# Nanobody substitutions against an ArnR1-like winged helix protein

A binder that covers a partly charged, partly nonpolar helical surface must bury hydrocarbon without stranding the polar groups that it takes away from water. This was the problem posed by the ArnR1-like winged helix-turn-helix domain-containing protein of Candidatus Marsarchaeota group 2, whose helices and adjoining loops offered such a surface. All structures and binding effects described here were inferred by computation rather than observed.

Target sequence: MSVKKKRTKLDLYATILEVVRRFDGGARVTKISYGVGMPVDRLRVFLKELEQFGFLVRTTGESRETLYRVTSRGQRYLKTYWQLVGLLEPIDIHD

Starting nanobody (VHH) sequence: QVQLVESGGGLVQAEGSLRLSCLVSGDSIYYGYMGWYRQAPGKQREFVARIDSFGSINYADSVRGRFTISKDNSKKTLYLQMGSLQPEDTAVYYCRLLGPDSYWGQGTQVTVSS

The predicted pose of the binder on its target:
């Protein structure tokens, strides 16, 4: 049985970065849209925010397409996010 | 939308081994950290093992050295190799995916007889 918790913007950033990170060489916006389950126009708002934080950068692919890549700073965000999530696990379960 | 289906449980004698599998199905790319939890009758669900998307692994002290968690991203499958099983390991074992959303499987029964 699935347990759904309330999403925050920080959770959404982590989701986007995880999806992008799985594409070696970068991810097209349509691939990110599909992987996150978010329409492209809404996704672009978050991509802009992630670029402003320095978590994503844009590059140009061999076919002149725009690709997003996770920076080392973005990877640090993800590692910190997962460490925080891991610390909260025991709260749902008694010792 | 994600679904988790556990398999591989059963009845085994003490000191035996079992391998549990958790198939992740759905539309999304496999992400987040995954783990195994267990619940013995009359007890609360407890943590067993987890692996994150960077490959960092943690075990409960009670299973460290006896259980091994791993995943195969191409098969969208999480594994728990359980060795040196004892009657105290008897429980329903649950797969969990924890990310922005949290998912549990329905569980698979493991019974260890002495």
């Amino acid at each position: 049985m699935s347990v759904k918790k309330k999403r925050t913007k920080l959770d959404l950033y982590a989701t986007i970065l995880e999806v992008v990170r799985r594409f070696d060489g970068g991810a097209r916006v349509t691939k990110i849209s599909y992987g996150v389950g978010m329409p492209v126009d809404r996704l672009r708002v978050f991509l802009k925010e992630l670029e402003q934080f320095g978590f994503l950068v844009r590059t140009t692919g061999e076919s002149r397409e725009t690709l997003y890549r996770v920076t080392s700073r973005g990877q640090r965000y993800l590692k910190t996010y997962w460490q925080l999530v891991g610390l909260l696990e025991p709260i749902d379960i008694h010792d | 939308q994600v679904q988790l289906v556990e398999s591989g449980g059963g009845l085994v004698q003490a000191e035996g081994s079992l391998r549990l599998s958790c198939l992740v199905s759905g539309d999304s790319i496999y992400y987040g950290y995954m783990g195994w939890y267990r619940q013995a009758p009359g007890k609360q669900r407890e943590f067993v093992a987890r692996i994150d998307s960077f490959g960092s692994i943690n075990y409960a002290d009670s299973v460290r050295g006896r259980f091994t968690i791993s995943k195969d991203n191409s098969k969208k499958t999480l594994y728990l190799q359980m060795g040196s099983l004892q009657p105290e390991d008897t429980a329903v074992y649950y797969c969990r995916l924890l990310g922005p959303d949290s998912y549990w499987g329905q569980g698979t029964q493991v019974t260890v007889s002495s």

Residues were numbered sequentially along each chain, not by an antibody scheme. Each variant carried one substitution in the nanobody and was compared with the baseline, the best design up to that point.

## 1. p.Phe54His

In the starting nanobody, Phe54 of CDR2 lay against target Arg21, Leu78, Lys79 and Trp82. The histidine variant ranked lower and could not be placed reliably on the target. A smaller, more polar ring may have been a poor match for leucine, tryptophan and the hydrocarbon stems of the basic residues.

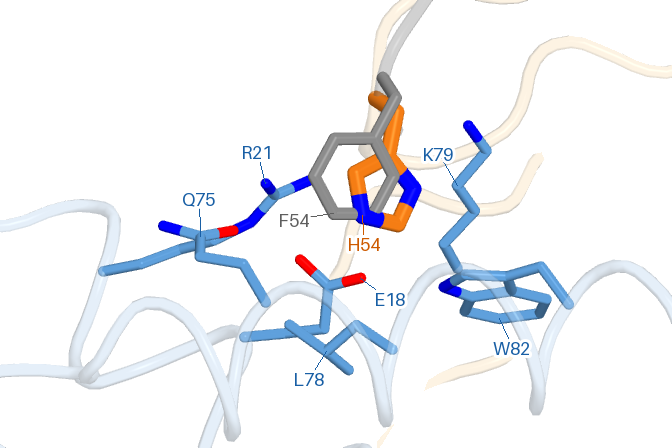
The p.Phe54His substitution near target Arg21, Leu78, Lys79 and Trp82, with the old side chain gray, the new one orange and target residues blue. Dashes in these pictures mark polar contacts in a single prediction; the text follows the consensus of the predictions, so the two can differ.

## 2. p.Gly99Ser

Gly99 in CDR3 only grazed target Lys5, Tyr81 and Trp82. Serine was predicted to boost binding, and this variant became the baseline.

Ser99 itself merely brushed target Thr15, but contacts shifted elsewhere. Nanobody Tyr30 reached target Thr15, Phe54 reached Gln75, and Leu98 exchanged Val85 for Trp82, while nanobody Ser53 and Phe54 lost their interactions with Trp82. Serine allows fewer backbone conformations than glycine, so the benefit may have come from reshaping the loop.

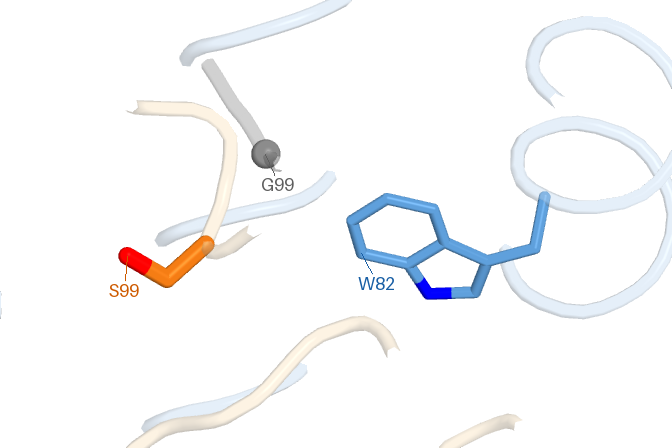
The p.Gly99Ser substitution with target Trp82.

## 3. p.Phe54Trp

Nanobody Phe54 now rested against target Arg21, Gln75, Leu78 and Lys79. With tryptophan there, the design scored far below the baseline, and no dependable binding arrangement emerged. The larger double ring may have been difficult to accommodate among these side chains.

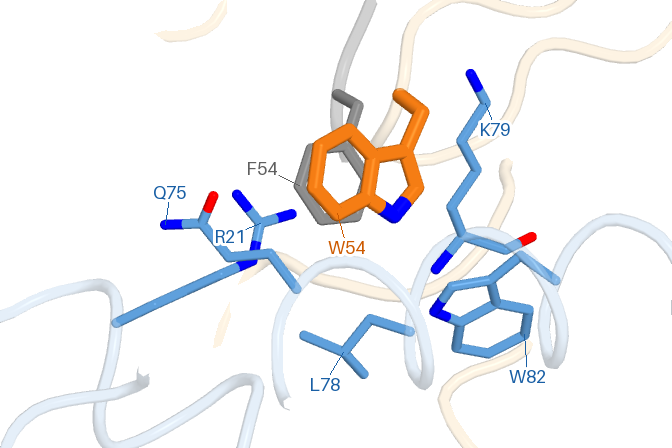
The p.Phe54Trp substitution with target Arg21, Gln75, Leu78, Lys79 and Trp82.

## 4. p.Arg50Met

Arg50 of CDR2 contacted target Gly86. Methionine, which is also long and flexible but uncharged, made the nanobody less likely to bind, by the model. Its placement on the target was uncertain, so the cause could not be traced, although a positive charge near target Glu89 might have been useful.

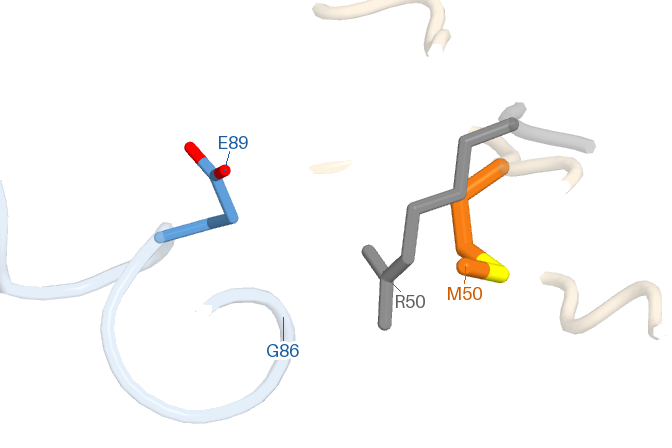
The p.Arg50Met substitution with target Gly86 and Glu89.

## 5. p.Phe54Leu

Leucine replaced the nanobody ring that met target Arg21, Gln75, Leu78 and Lys79. Predicted affinity decreased, and the model settled on no trustworthy complex. Since leucine is also nonpolar, the result suggested that the size and flat shape of phenylalanine mattered as well as its hydrophobicity.

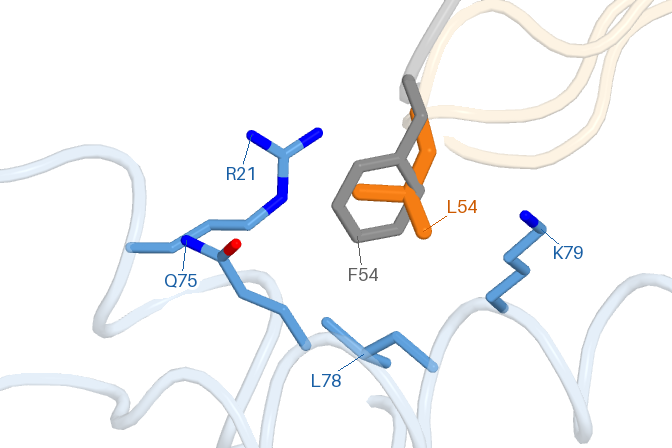
The p.Phe54Leu substitution with target Arg21, Gln75, Leu78 and Lys79.

## 6. p.Ser53Lys

Ser53 in CDR2 formed hydrogen bonds with target Glu18 and Arg21, and its backbone also bonded to Arg21. The lysine variant ranked far lower, with no reliable position on the target. Lysine could in principle have paired with Glu18, but it probably overfilled a tight polar site while bringing positive charge close to Arg21.

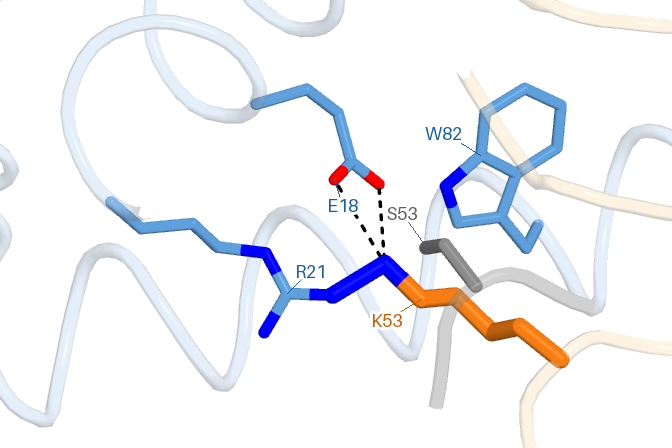
The p.Ser53Lys substitution with target Glu18, Arg21 and Trp82.

## 7. p.Tyr30Asn

Tyr30 of CDR1 lay along a target helix, touching Thr15, Glu18, Val19 and Arg22. Asparagine scored about level with the baseline and was not carried forward. The smaller residue kept only the contact with Glu18. The broad coverage of the tyrosine ring therefore seemed dispensable in this background, for reasons the contacts did not reveal.

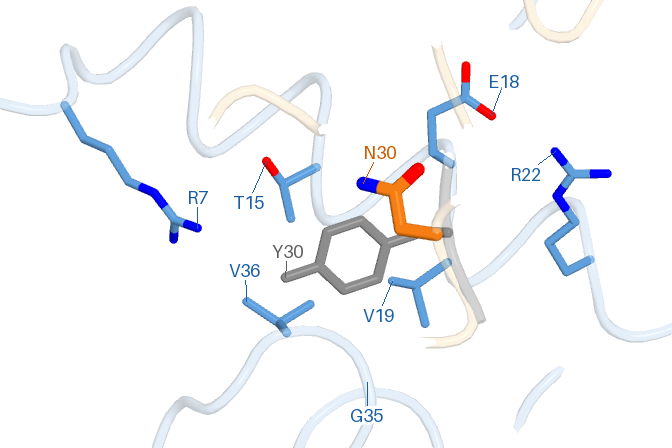
The p.Tyr30Asn substitution with target Thr15, Glu18, Val19 and Arg22.

## 8. p.Tyr33Leu

Tyr33, also in CDR1, leaned on target Trp82 and Val85. Predicted affinity increased with leucine, which joined Ser99 in the baseline.

Leu33 touched only Trp82, but the surroundings of that target residue changed. Nanobody Asp52 and Phe54 gained contact with it and Ser53 recovered its hydrogen bond, while Leu98 lost contact. A more compact nonpolar side chain may have let CDR2 close around the tryptophan.

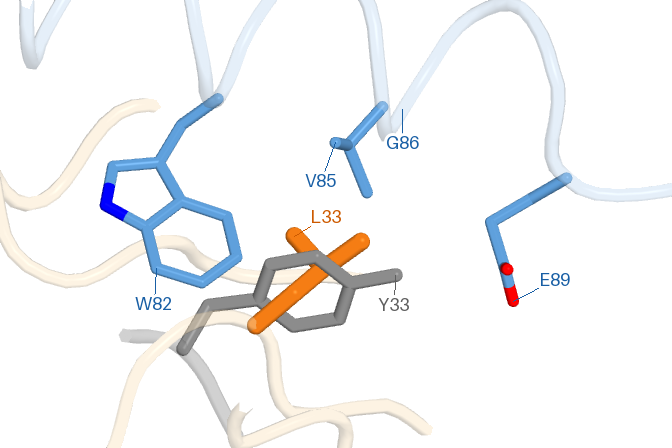
The p.Tyr33Leu substitution with target Trp82, Val85, Gly86 and Glu89.

## 9. p.Pro100Gln

Pro100 in CDR3 made only glancing contact with target Arg7, Thr15 and Tyr81. Glutamine left predicted binding essentially unchanged, so proline stayed.

Gln100 lay against target Thr15 and hydrogen-bonded to the backbone of Gly35, and nanobody Tyr31 reached target Trp82. However, nanobody Ser53 lost hydrogen bonds to target Arg21 and Trp82. These gains and losses may have cancelled.

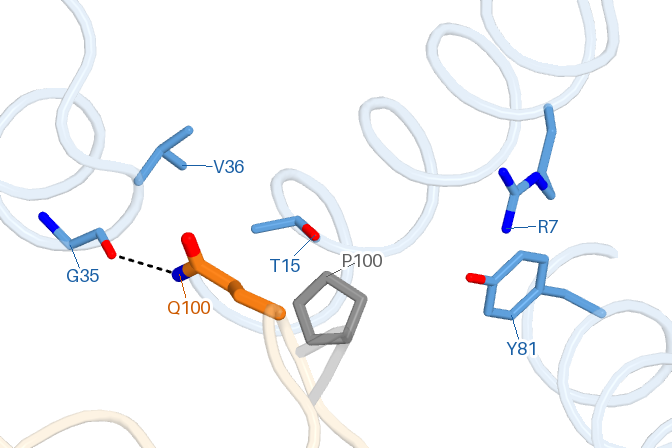
The p.Pro100Gln substitution with target Arg7, Thr15, Gly35 and Tyr81.

## 10. p.Pro100Trp

Tryptophan took the place of the same nanobody proline, at the fringe of target Arg7, Thr15 and Tyr81. The variant ranked about the same as the baseline and was set aside. Trp100 spread across target Arg7, Asp11, Leu12 and Thr15, so there was room for bulk, but covering this largely polar patch apparently brought no net benefit.

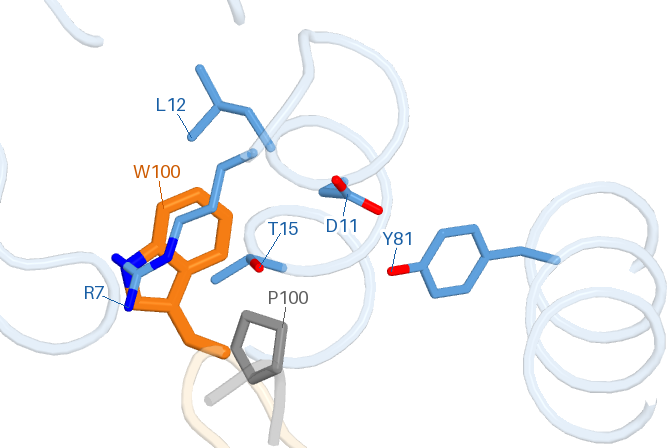
The p.Pro100Trp substitution with target Arg7, Asp11, Leu12 and Thr15.

## 11. p.Phe54Trp with Leu33 present

This substitution was repeated on the baseline containing Leu33, in which nanobody Phe54 touched target Arg21, Leu78, Lys79 and Trp82. It was predicted to diminish binding.

This time the complex could be modelled. Trp54 met target Arg21, Gln75, Leu78 and Lys79 but not Trp82. The larger ring appeared to fit the site less well, as had been suspected in the earlier background.

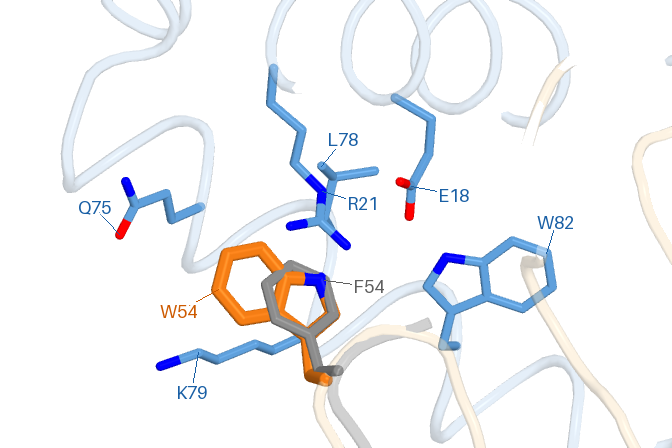
The p.Phe54Trp substitution with target Arg21, Gln75, Leu78, Lys79 and Trp82.

## 12. p.Leu33Ser

Nanobody Leu33 contacted target Trp82. The serine variant scored below the baseline.

Ser33 still touched Trp82, nanobody Leu98 regained contact with it, and nanobody Arg50 formed a salt bridge with target Glu89. Framework Arg45 and Phe47 lost their backbone hydrogen bonds to target Ile93 and Ile91, respectively, although a like-charge approach between framework Glu46 and target Asp92 also disappeared. Serine may have offered too little nonpolar surface, which would make leucine a useful middle size between it and tyrosine.

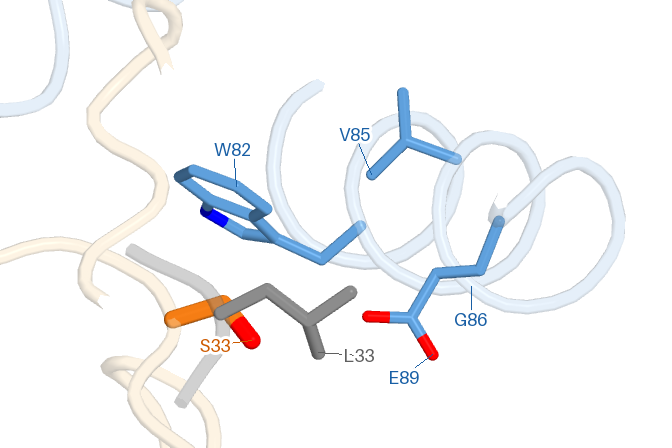
The p.Leu33Ser substitution with target Trp82, Val85, Gly86 and Glu89.

## 13. p.Phe54Lys

Lysine introduced a positive charge where nanobody Phe54 met target Arg21, Leu78, Lys79 and Trp82. By the model, this variant was less likely to bind.

The nanobody adopted a different orientation, in which Lys54 touched target Arg21 and formed a salt bridge with Asp24. The original site, partly nonpolar and flanked by basic residues, was probably inhospitable to lysine, and the new ion pair did not appear to compensate.

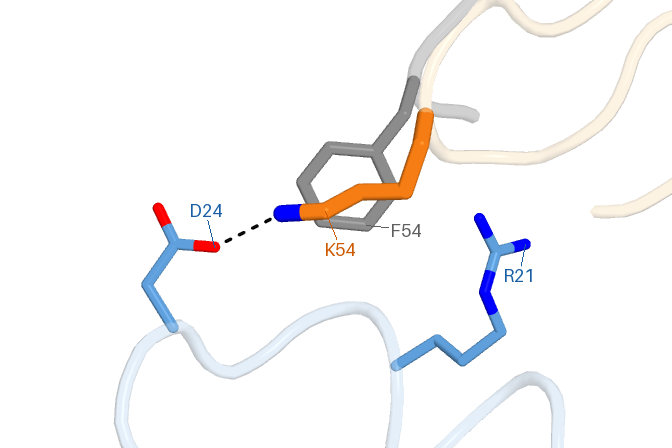
The p.Phe54Lys substitution with target Arg21 and Asp24, with the old binder superimposed on the new pose.

## 14. p.Leu98Thr

Leu98 in CDR3 rested against target Val85. The threonine variant ranked higher and was adopted as the baseline.

Thr98 hydrogen-bonded to target Glu89, nanobody Arg96 gained close contact with the same glutamate, and nanobody Leu33 took over the contact with Val85. Framework Gln44 lost its interactions with target His94, and Arg45 lost its backbone bond to Ile93. The hydroxyl plausibly helped by giving the carboxylate a partner that leucine could not provide, while Val85 remained covered.

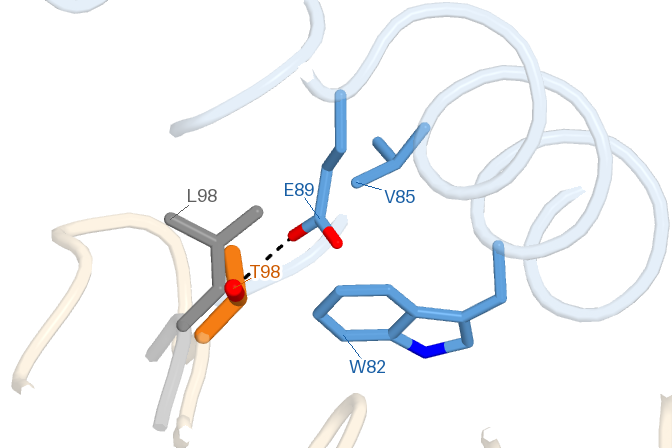
The p.Leu98Thr substitution with target Trp82, Val85 and Glu89.

## 15. p.Pro100Gln with Thr98 present

In the new baseline, nanobody Pro100 contacted target Asp11. Replacing it with glutamine decreased predicted affinity.

Gln100 touched target Arg7 and hydrogen-bonded to Thr15. Nanobody Tyr30 lost its own bond and contact with Thr15, and Ile29 parted from target Gly35. New interactions of nanobody Tyr31 with target Glu18, Leu33 with Glu89 and Tyr37 with the Pro90 backbone accompanied these losses. Glutamine may have competed with CDR1 for Thr15, and its earlier neutrality suggested that the cost depended on the background.

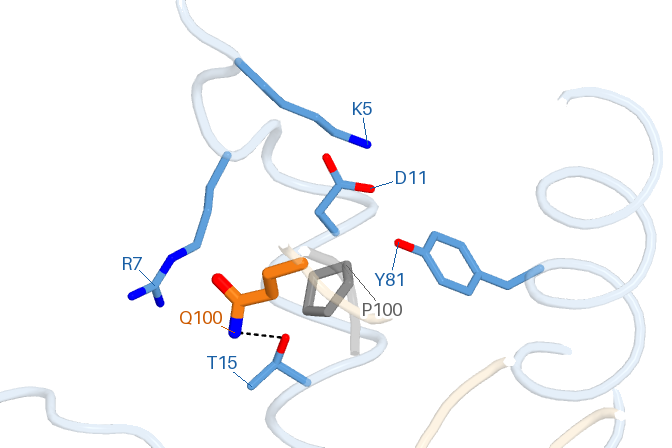
The p.Pro100Gln substitution with target Arg7, Asp11 and Thr15.

## 16. p.Pro100Asp

Aspartate placed a negative charge where nanobody Pro100 touched target Asp11. The design scored below the baseline.

Asp100 formed a salt bridge with target Arg7, nanobody Tyr31 reached target Glu18 and Trp82, and Leu33 reached Glu89. Meanwhile, nanobody Tyr30 lost its interactions with target Thr15 and Glu18. Nearby Asp11 may have offset the attraction to Arg7, or CDR1 may again have been unsettled.

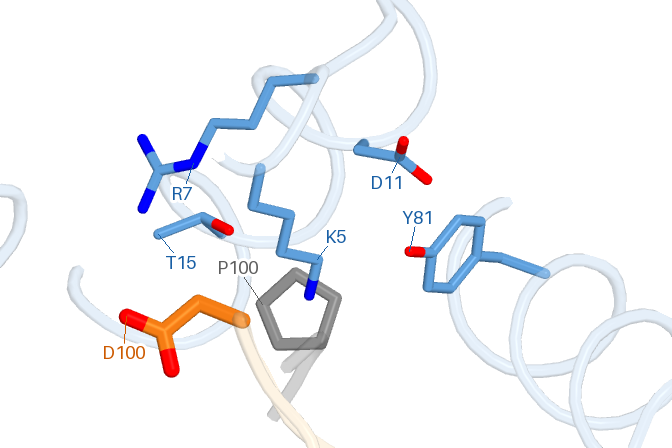
The p.Pro100Asp substitution with target Arg7, Asp11 and Thr15.

## 17. p.Gly32Ala

Gly32 of CDR1 had marginal contact with target Trp82. Adding a methyl group there was predicted to diminish binding.

Ala32 made similarly faint contact. Nanobody Tyr31 reached target Glu18, while Ile29 lost Gly35 and Tyr30 lost Thr15. Glycine may have permitted a CDR1 conformation that alanine disfavored.

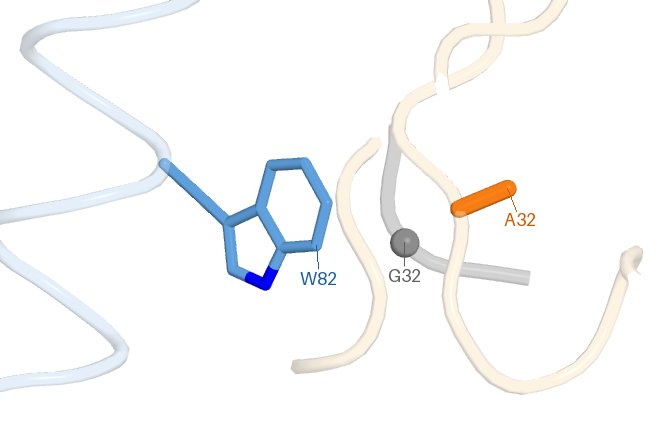
The p.Gly32Ala substitution with target Trp82.

## The resulting design and the preferences of the target

The best design was variant 14, which combined p.Gly99Ser, p.Tyr33Leu and p.Leu98Thr. It ranked far higher than the starting nanobody, and its interface was predicted with moderate confidence.

Final sequence: QVQLVESGGGLVQAEGSLRLSCLVSGDSIYYGLMGWYRQAPGKQREFVARIDSFGSINYADSVRGRFTISKDNSKKTLYLQMGSLQPEDTAVYYCRLTSPDSYWGQGTQVTVSS

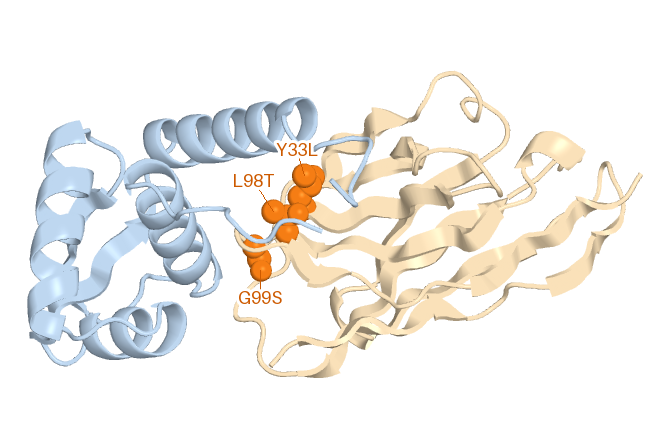
The final complex, with the target pale blue, the nanobody pale orange and side chains that differ from the start shown as orange spheres.

The predictions favored an interface built around target Trp82 and its neighbors. Phenylalanine at nanobody position 54, set among target Arg21, Gln75, Leu78, Lys79 and Trp82, outranked every replacement tried. Beside it, the small polar Ser53 bonded to target Glu18, Arg21 and Trp82, while a medium-sized nonpolar residue at nanobody position 33 covered Trp82 and Val85.

Target Glu89 was best served by polar partners: hydrogen bonds from nanobody Thr98 and Tyr37 and a salt bridge from Arg96, although only position 98 was varied. The model also preferred nanobody Arg50, which bonded to the target Gly86 backbone, along with Ser99 and Gly32, probably for their effects on loop shape. Nanobody positions 30 and 100 tolerated some change in earlier backgrounds, but neither yielded a gain.

The predictions argued against lysine at nanobody positions 53 and 54 near target Arg21, against enlarging or shrinking the ring at 54, and against trimming position 33 to serine. They also discouraged adding a hydrogen bond or salt bridge at position 100 when it came at the expense of the existing CDR1 contacts.